# Mutating a minibinder against a DNA alkylation repair protein

The target is a DNA alkylation repair protein from Pseudomonadota, or possibly one domain of it.

Target sequence: MPNKLTQRLDEALAALRAQARPDQLDAMARFGLTGDGRLGLAVPTLRALAKEFKRDHELALALWDTGIPDAQILAGMVAEPARFTAEQMDHWVAGMRAWDVCDQACLNAFVKSPLAWDAIPRWAAREAEFERRAGFSLLAVAAVHQKTRPDSDFLARLPLIEAAADDERNFVKKAVNWALRQIGKRSLLLREHALTVADRMCGRSERSARWIGSDARRELSRSGE

Starting binder sequence: SDEERERVFARLREIARERVGDAADEPDNQLILDYMLHRNLDPSSPRVEEDFEFLFRLFFPVR

Predicted structure:
Amino acid sequence: MPNKLTQRLDEALAALRAQARPDQLDAMARFGLTGDGRLGLAVPTLRALAKEFKRDHELALALWDTGIPDAQILAGMVAEPARFTAEQMDHWVAGMRAWDVCDQACLNAFVKSPLAWDAIPRWAAREAEFERRAGFSLLAVAAVHQKTRPDSDFLARLPLIEAAADDERNFVKKAVNWALRQIGKRSLLLREHALTVADRMCGRSERSARWIGSDARRELSRSGE
Amino acid sequence: SDEERERVFARLREIARERVGDAADEPDNQLILDYMLHRNLDPSSPRVEEDFEFLFRLFFPVR
Repeated sequence: MPNKLTQRLDEALAALRAQARPDQLDAMARFGLTGDGRLGLAVPTLRALAKEFKRDHELALALWDTGIPDAQILAGMVAEPARFTAEQMDHWVAGMRAWDVCDQACLNAFVKSPLAWDAIPRWAAREAEFERRAGFSLLAVAAVHQKTRPDSDFLARLPLIEAAADDERNFVKKAVNWALRQIGKRSLLLREHALTVADRMCGRSERSARWIGSDARRELSRSGE
Repeated sequence: SDEERERVFARLREIARERVGDAADEPDNQLILDYMLHRNLDPSSPRVEEDFEFLFRLFFPVR
């Protein structure tokens, strides 16, 4: 039964609170690192704390459900990615309220799950800002970390980028751009296709699409020569 | 201008490498650094290095 889980959760929360940096919260908020209950810990501090816990999927789920951004980032570091269900991953995505929580969960946990690839289009279709961001952040992270995934899989995801190009919300459009750039850096074939997508976006009427396209084209053209 | 932006970003990448050495090249660190440089910093701001230092401390180990 979970009485030992309650003890492990209490220990983790006490460890987080012992290293809280409330003096950093105002500056963090300037960069969009907000959320009720945020304790102000840096990611390296969270990673050091995570080393004191074994991989512990039940603790990770409990940490996430506290709603504390620092605990949510720690949760991704403690999770056992092979044990995620699709429902657990969707639940985590629905609880995201800041870009660091979103991106750190993708980097530390989701990309290592065998369910990651199918989650990308599912989350990209969501309306909520950080749920949709998670789809594109995961795509960007997969482009870097899933080394054995064939180029054809990434070609098949480029339409998601074009479909989201009209989203003017800052944290969505920046993640869409990030995914396009990381796909284009993966191989010469993907670079050519990503540049073609970027050129089409530069011709669209939406400001977000033109920005995504022009920024990606500038970077990807330089990497080629 | 694009040239001024690239010069600022190149400088900030050098600072990152000086601080963490080869760890700056790890894929997780490159993804975060790329995001910081291209999306969370204004390279034309007179405070760009202060803002970089703050964000860098949040995501990267410091001595």

Every structure and outcome here comes from computational prediction rather than an assay.

## D2G

Asp2, in the binder's first helix, only grazes the target's Arg218. Put simply, D2G is predicted to make this binder stick more tightly.

Gly2 has no stable contact, but the binder's Arg5 gains a salt bridge to target Asp215, and its Asp34 a hydrogen bond to target Gln182. Any benefit therefore seems indirect. This mutant becomes the reference, the best design so far and the base for the next mutation.

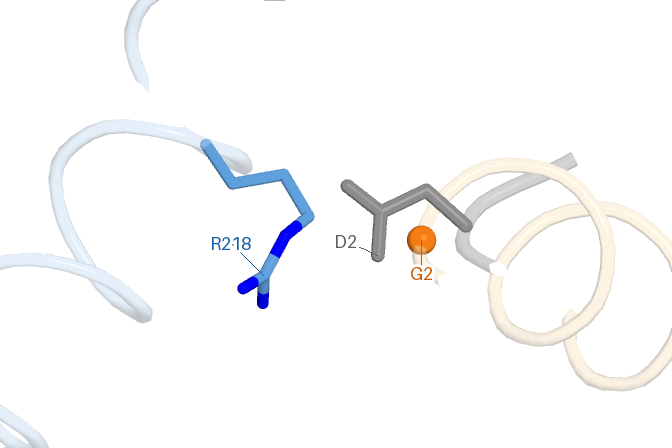
D2G beside target Arg218, with the old side chain in gray, the new in orange and target residues in blue. The close-ups each come from a single predicted structure, whose polar contacts are dashed; the text goes by what most predictions agree on, which may be fewer bonds.

## Y35N

Tyr35, in the binder's second helix, rests against the target's Trp99, Asp103 and Trp178 and hydrogen-bonds to Gln104. With Y35N, the binder's predicted hold on the target tightens.

Asn35 still touches Trp178 and now hydrogen-bonds to Asp103. A compact amide may suit this partly polar spot better than a bulky ring. Y35N joins D2G in the reference.

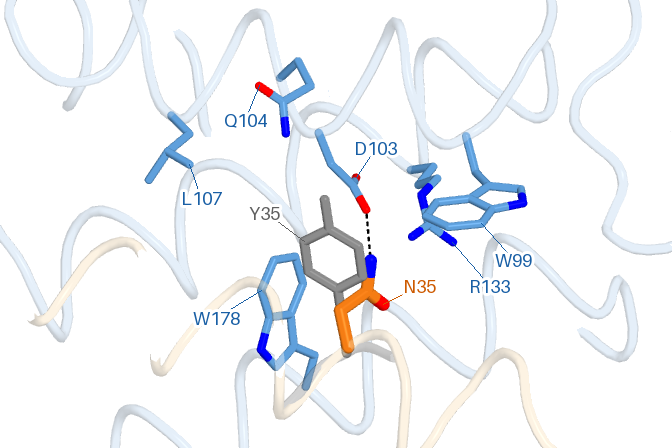
Y35N among target Trp99, Asp103, Gln104 and Trp178.

## F59K

Phe59, in the binder's third helix, lies against the target's Val43, Trp99 and Asp100. The modelled interface with F59K is likely far worse than that of the reference.

Lys59 keeps only the Trp99 contact. A plausible cost is placing a charge where an aromatic ring sat against largely nonpolar neighbors. Phe59 stays.

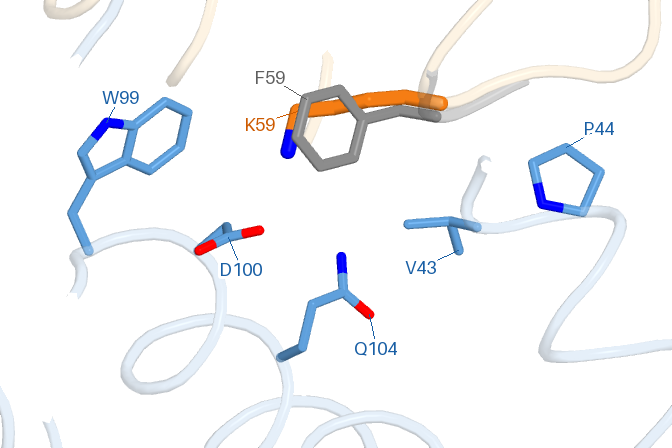
F59K with target Val43, Trp99 and Asp100.

## R39G

The binder's Arg39, in the second helix, hydrogen-bonds to target Lys174 and leans on both it and Trp178, but also sits near the positive Arg181. The model says R39G greatly strengthens the interface.

Gly39 keeps the backbone hydrogen bond to Lys174, and binder His38 gains a hydrogen bond to target Asp215. Removing the side chain probably relieves both repulsion and crowding. R39G is carried forward.

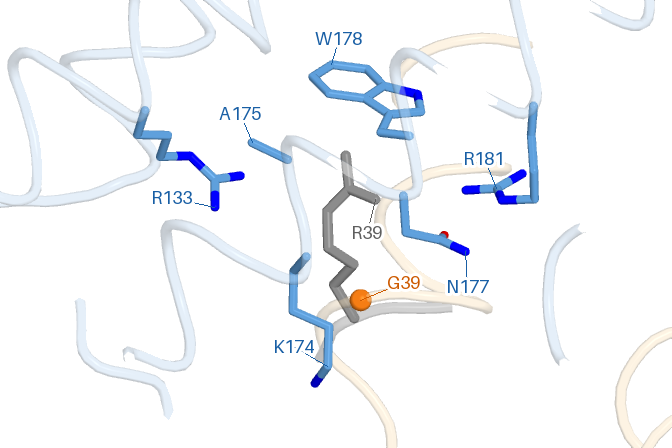
R39G near target Lys174, Trp178 and Arg181.

## N40I

Next along the binder's helix, Asn40 touches target Trp99. In short, N40I is expected to leave the binder sticking about as before.

Ile40 reaches target Phe31 as well as Trp99, but the added hydrophobic contact brings no clear advantage. The reference keeps Asn40.

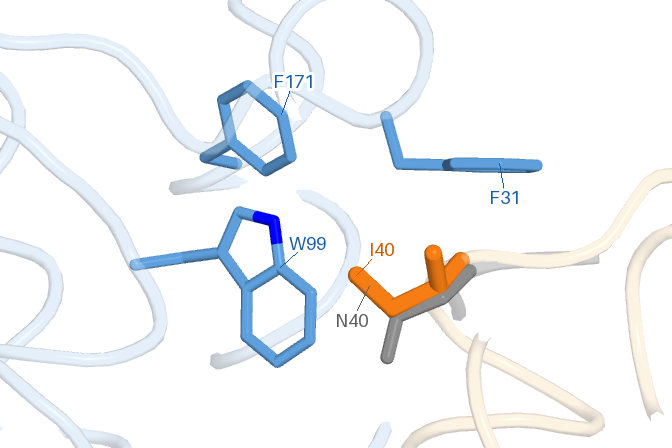
N40I with target Phe31, Trp99 and Phe171.

## M36L

Met36, also in the binder's second helix, has no lasting contact with the target. With M36L, the computed hold is essentially unchanged.

Leu36 settles against target Trp99. Other binder residues already touch that ring, so one more may add little. Met36 is retained.

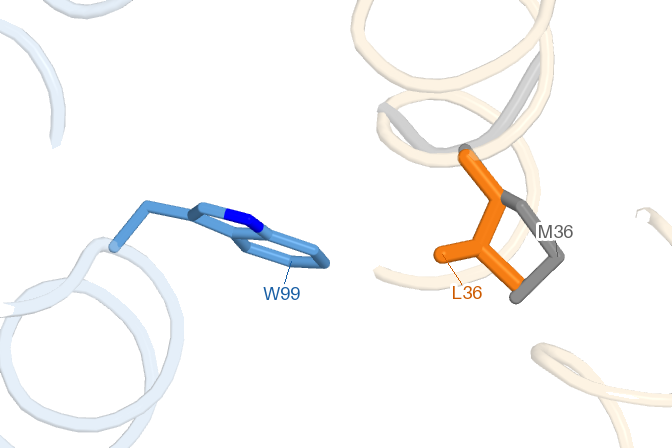
M36L beside target Trp99.

## F59H

This mutation again replaces the binder ring that meets target Val43, Trp99 and Asp100. The predicted interface with F59H is likely on a par with the reference.

His59 keeps only Trp99, just as lysine did, so lost contacts alone cannot explain lysine's large penalty. Histidine is flat, aromatic and mostly uncharged, which may be what matters here. Phe59 remains.

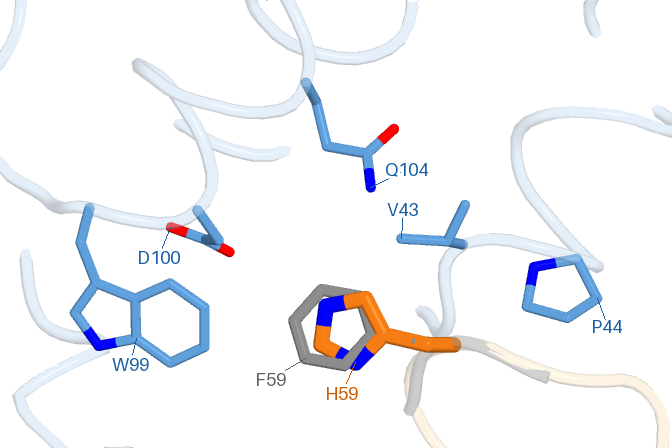
F59H with target Val43, Trp99 and Asp100.

## N40V

Valine puts a small, branched hydrocarbon in place of binder Asn40, against target Trp99. According to the model, N40V leaves the interface about as strong as before.

Like isoleucine, Val40 adds a contact with target Phe31. Both results suggest that this position tolerates hydrophobic side chains without rewarding them. The mutation is not kept.

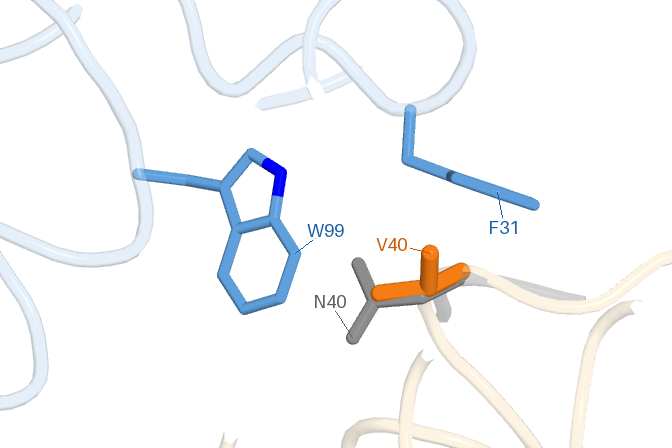
N40V with target Phe31 and Trp99.

## H38N

His38, in the binder's second helix, fits against target Arg181, Asp215 and Glu219, hydrogen-bonding to Asp215. Simply put, H38N makes the binder stick less tightly in the prediction.

Asn38 touches only Arg181, and binder Asp34 loses its salt bridge to target Lys185. Asparagine is probably too short to reach the two acidic residues. His38 stays.

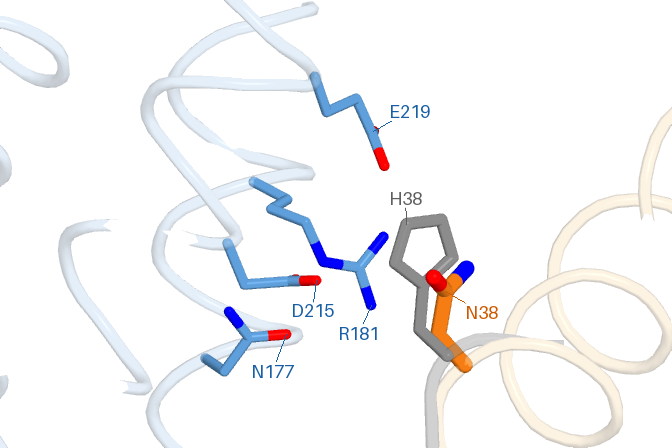
H38N among target Asn177, Arg181, Asp215 and Glu219.

## G39D

The binder's Gly39 meets the target through a backbone hydrogen bond to Lys174. With G39D, the modelled hold loosens.

Asp39 preserves that bond and presses against Lys174, but forms no salt bridge. Since glycine outranks both a positive and a negative side chain, limited space may matter more than charge. The reference keeps Gly39.

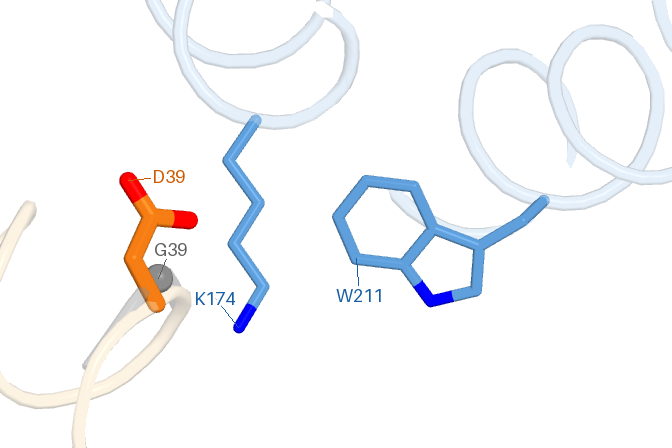
G39D with target Lys174 and Trp211.

## P61E

Pro61, in the binder's tail, just brushes target Pro44. The computed interface with P61E is likely equal to that of the reference.

Glu61 makes fuller contact with Pro44, yet this peripheral spot seems to contribute little. Pro61 remains.

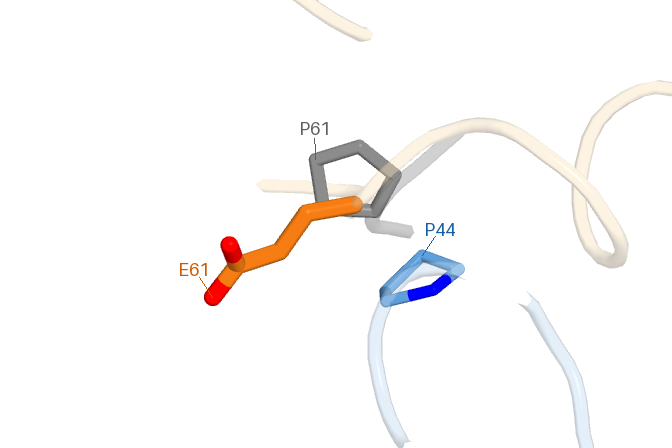
P61E beside target Pro44.

## I32V

Ile32, in the binder's second helix, sits against target Leu107. The model says I32V leaves the strength of the interface intact.

Val32, one carbon smaller, only skims target Gln104 and Leu107, suggesting that close packing here is dispensable. The reference keeps Ile32.

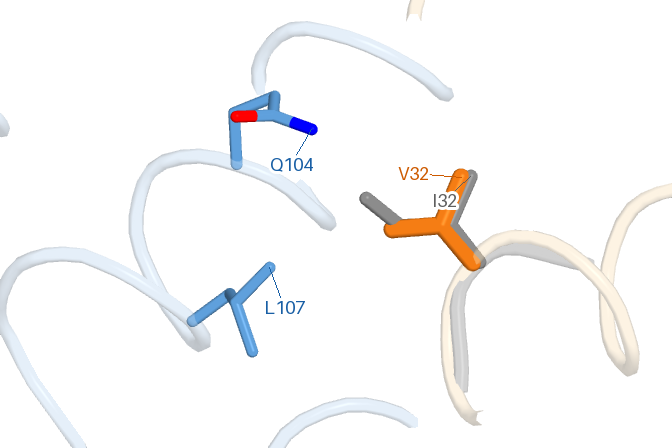
I32V with target Gln104 and Leu107.

## R5Y

Arg5, in the binder's first helix, forms a salt bridge with target Asp215 while lying against the like-charged Arg218. In plain terms, the R5Y mutant is predicted to stick much as the reference does.

Tyr5 loses the bridge and hardly reaches Arg218, which now pairs with binder Glu6. The lost attraction may be offset by that new salt bridge and by reduced repulsion. Arg5 stays.

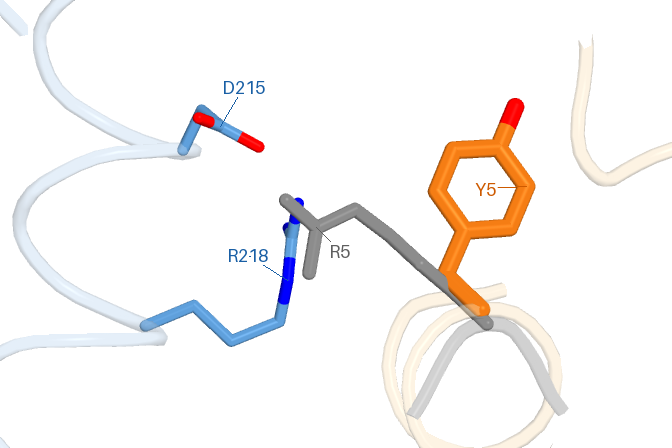
R5Y with target Asp215 and Arg218.

## F54Y

Phe54, in the binder's third helix, covers target Ala27, Met28 and Phe31. With F54Y, the binder's expected hold is about the same.

Tyr54 gains a hydrogen bond to target Gln24 and loses contact with Met28, apparently an even trade. Phe54 is retained.

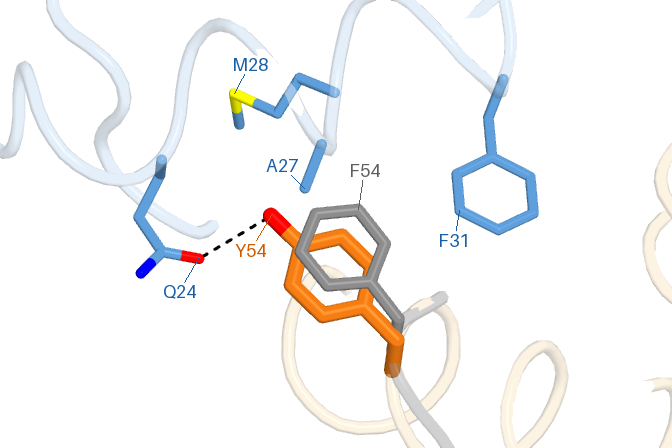
F54Y among target Gln24, Ala27, Met28 and Phe31.

## G2D

In the current reference, binder Gly2 makes only glancing contact with target Arg218. With G2D restoring the original residue, the modelled interface is likely no better or worse.

Asp2 now forms a salt bridge with Arg218. Glycine's earlier advantage does not show alongside Asn35 and Gly39, and the contacts do not settle why. Gly2 stays.

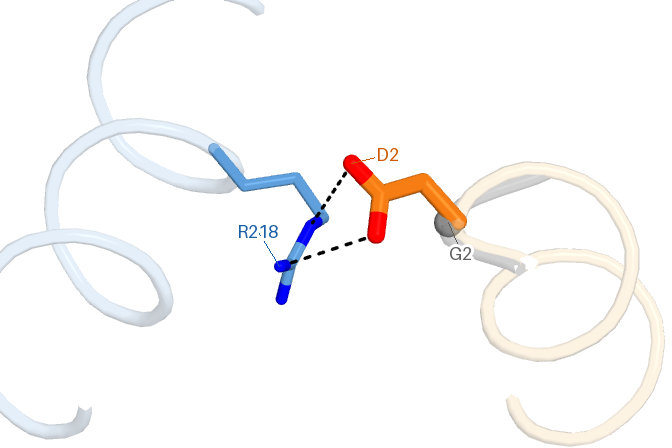
G2D beside target Arg218.

## The final design: D2G/Y35N/R39G

The best design in the series carries D2G/Y35N/R39G. It ranks far above the start, and its interface is predicted with confidence.

Final binder sequence: SGEERERVFARLREIARERVGDAADEPDNQLILDNMLHGNLDPSSPRVEEDFEFLFRLFFPVR

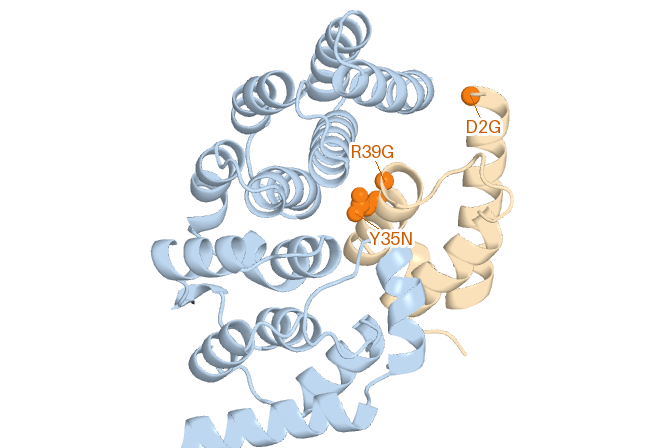
The final complex, with the target in pale blue, the binder in pale orange and the changes D2G/Y35N/R39G as orange spheres.

## What this target wants from a binder

The predictions favor an interface built on the binder's second and third helices. In the second, they prefer a compact hydrogen-bonding asparagine at 35 facing target Asp103, a histidine at 38 that reaches target Asp215, and glycine at 39 beside target Lys174. In the third, they favor a flat, largely neutral ring at 59 against target Trp99, and accept phenylalanine or tyrosine at 54.

Other binder residues make modelled contacts but were never varied. Leu31 fills a largely hydrophobic patch around target Val141 and Trp178, while Leu55 and Leu58 cover target Phe31 and Met28, respectively. The acidic Asp34 pairs with target Arg181 and Lys185, and Asp51 with target Arg30.

The substitutions tried at binder positions 5, 32, 36, 40 and 61 make little predicted difference, and the effect at 2 seems to depend on context. The predictions argue against tyrosine at 35, asparagine at 38 and aspartate at 39, and most strongly against arginine at 39 and lysine at 59.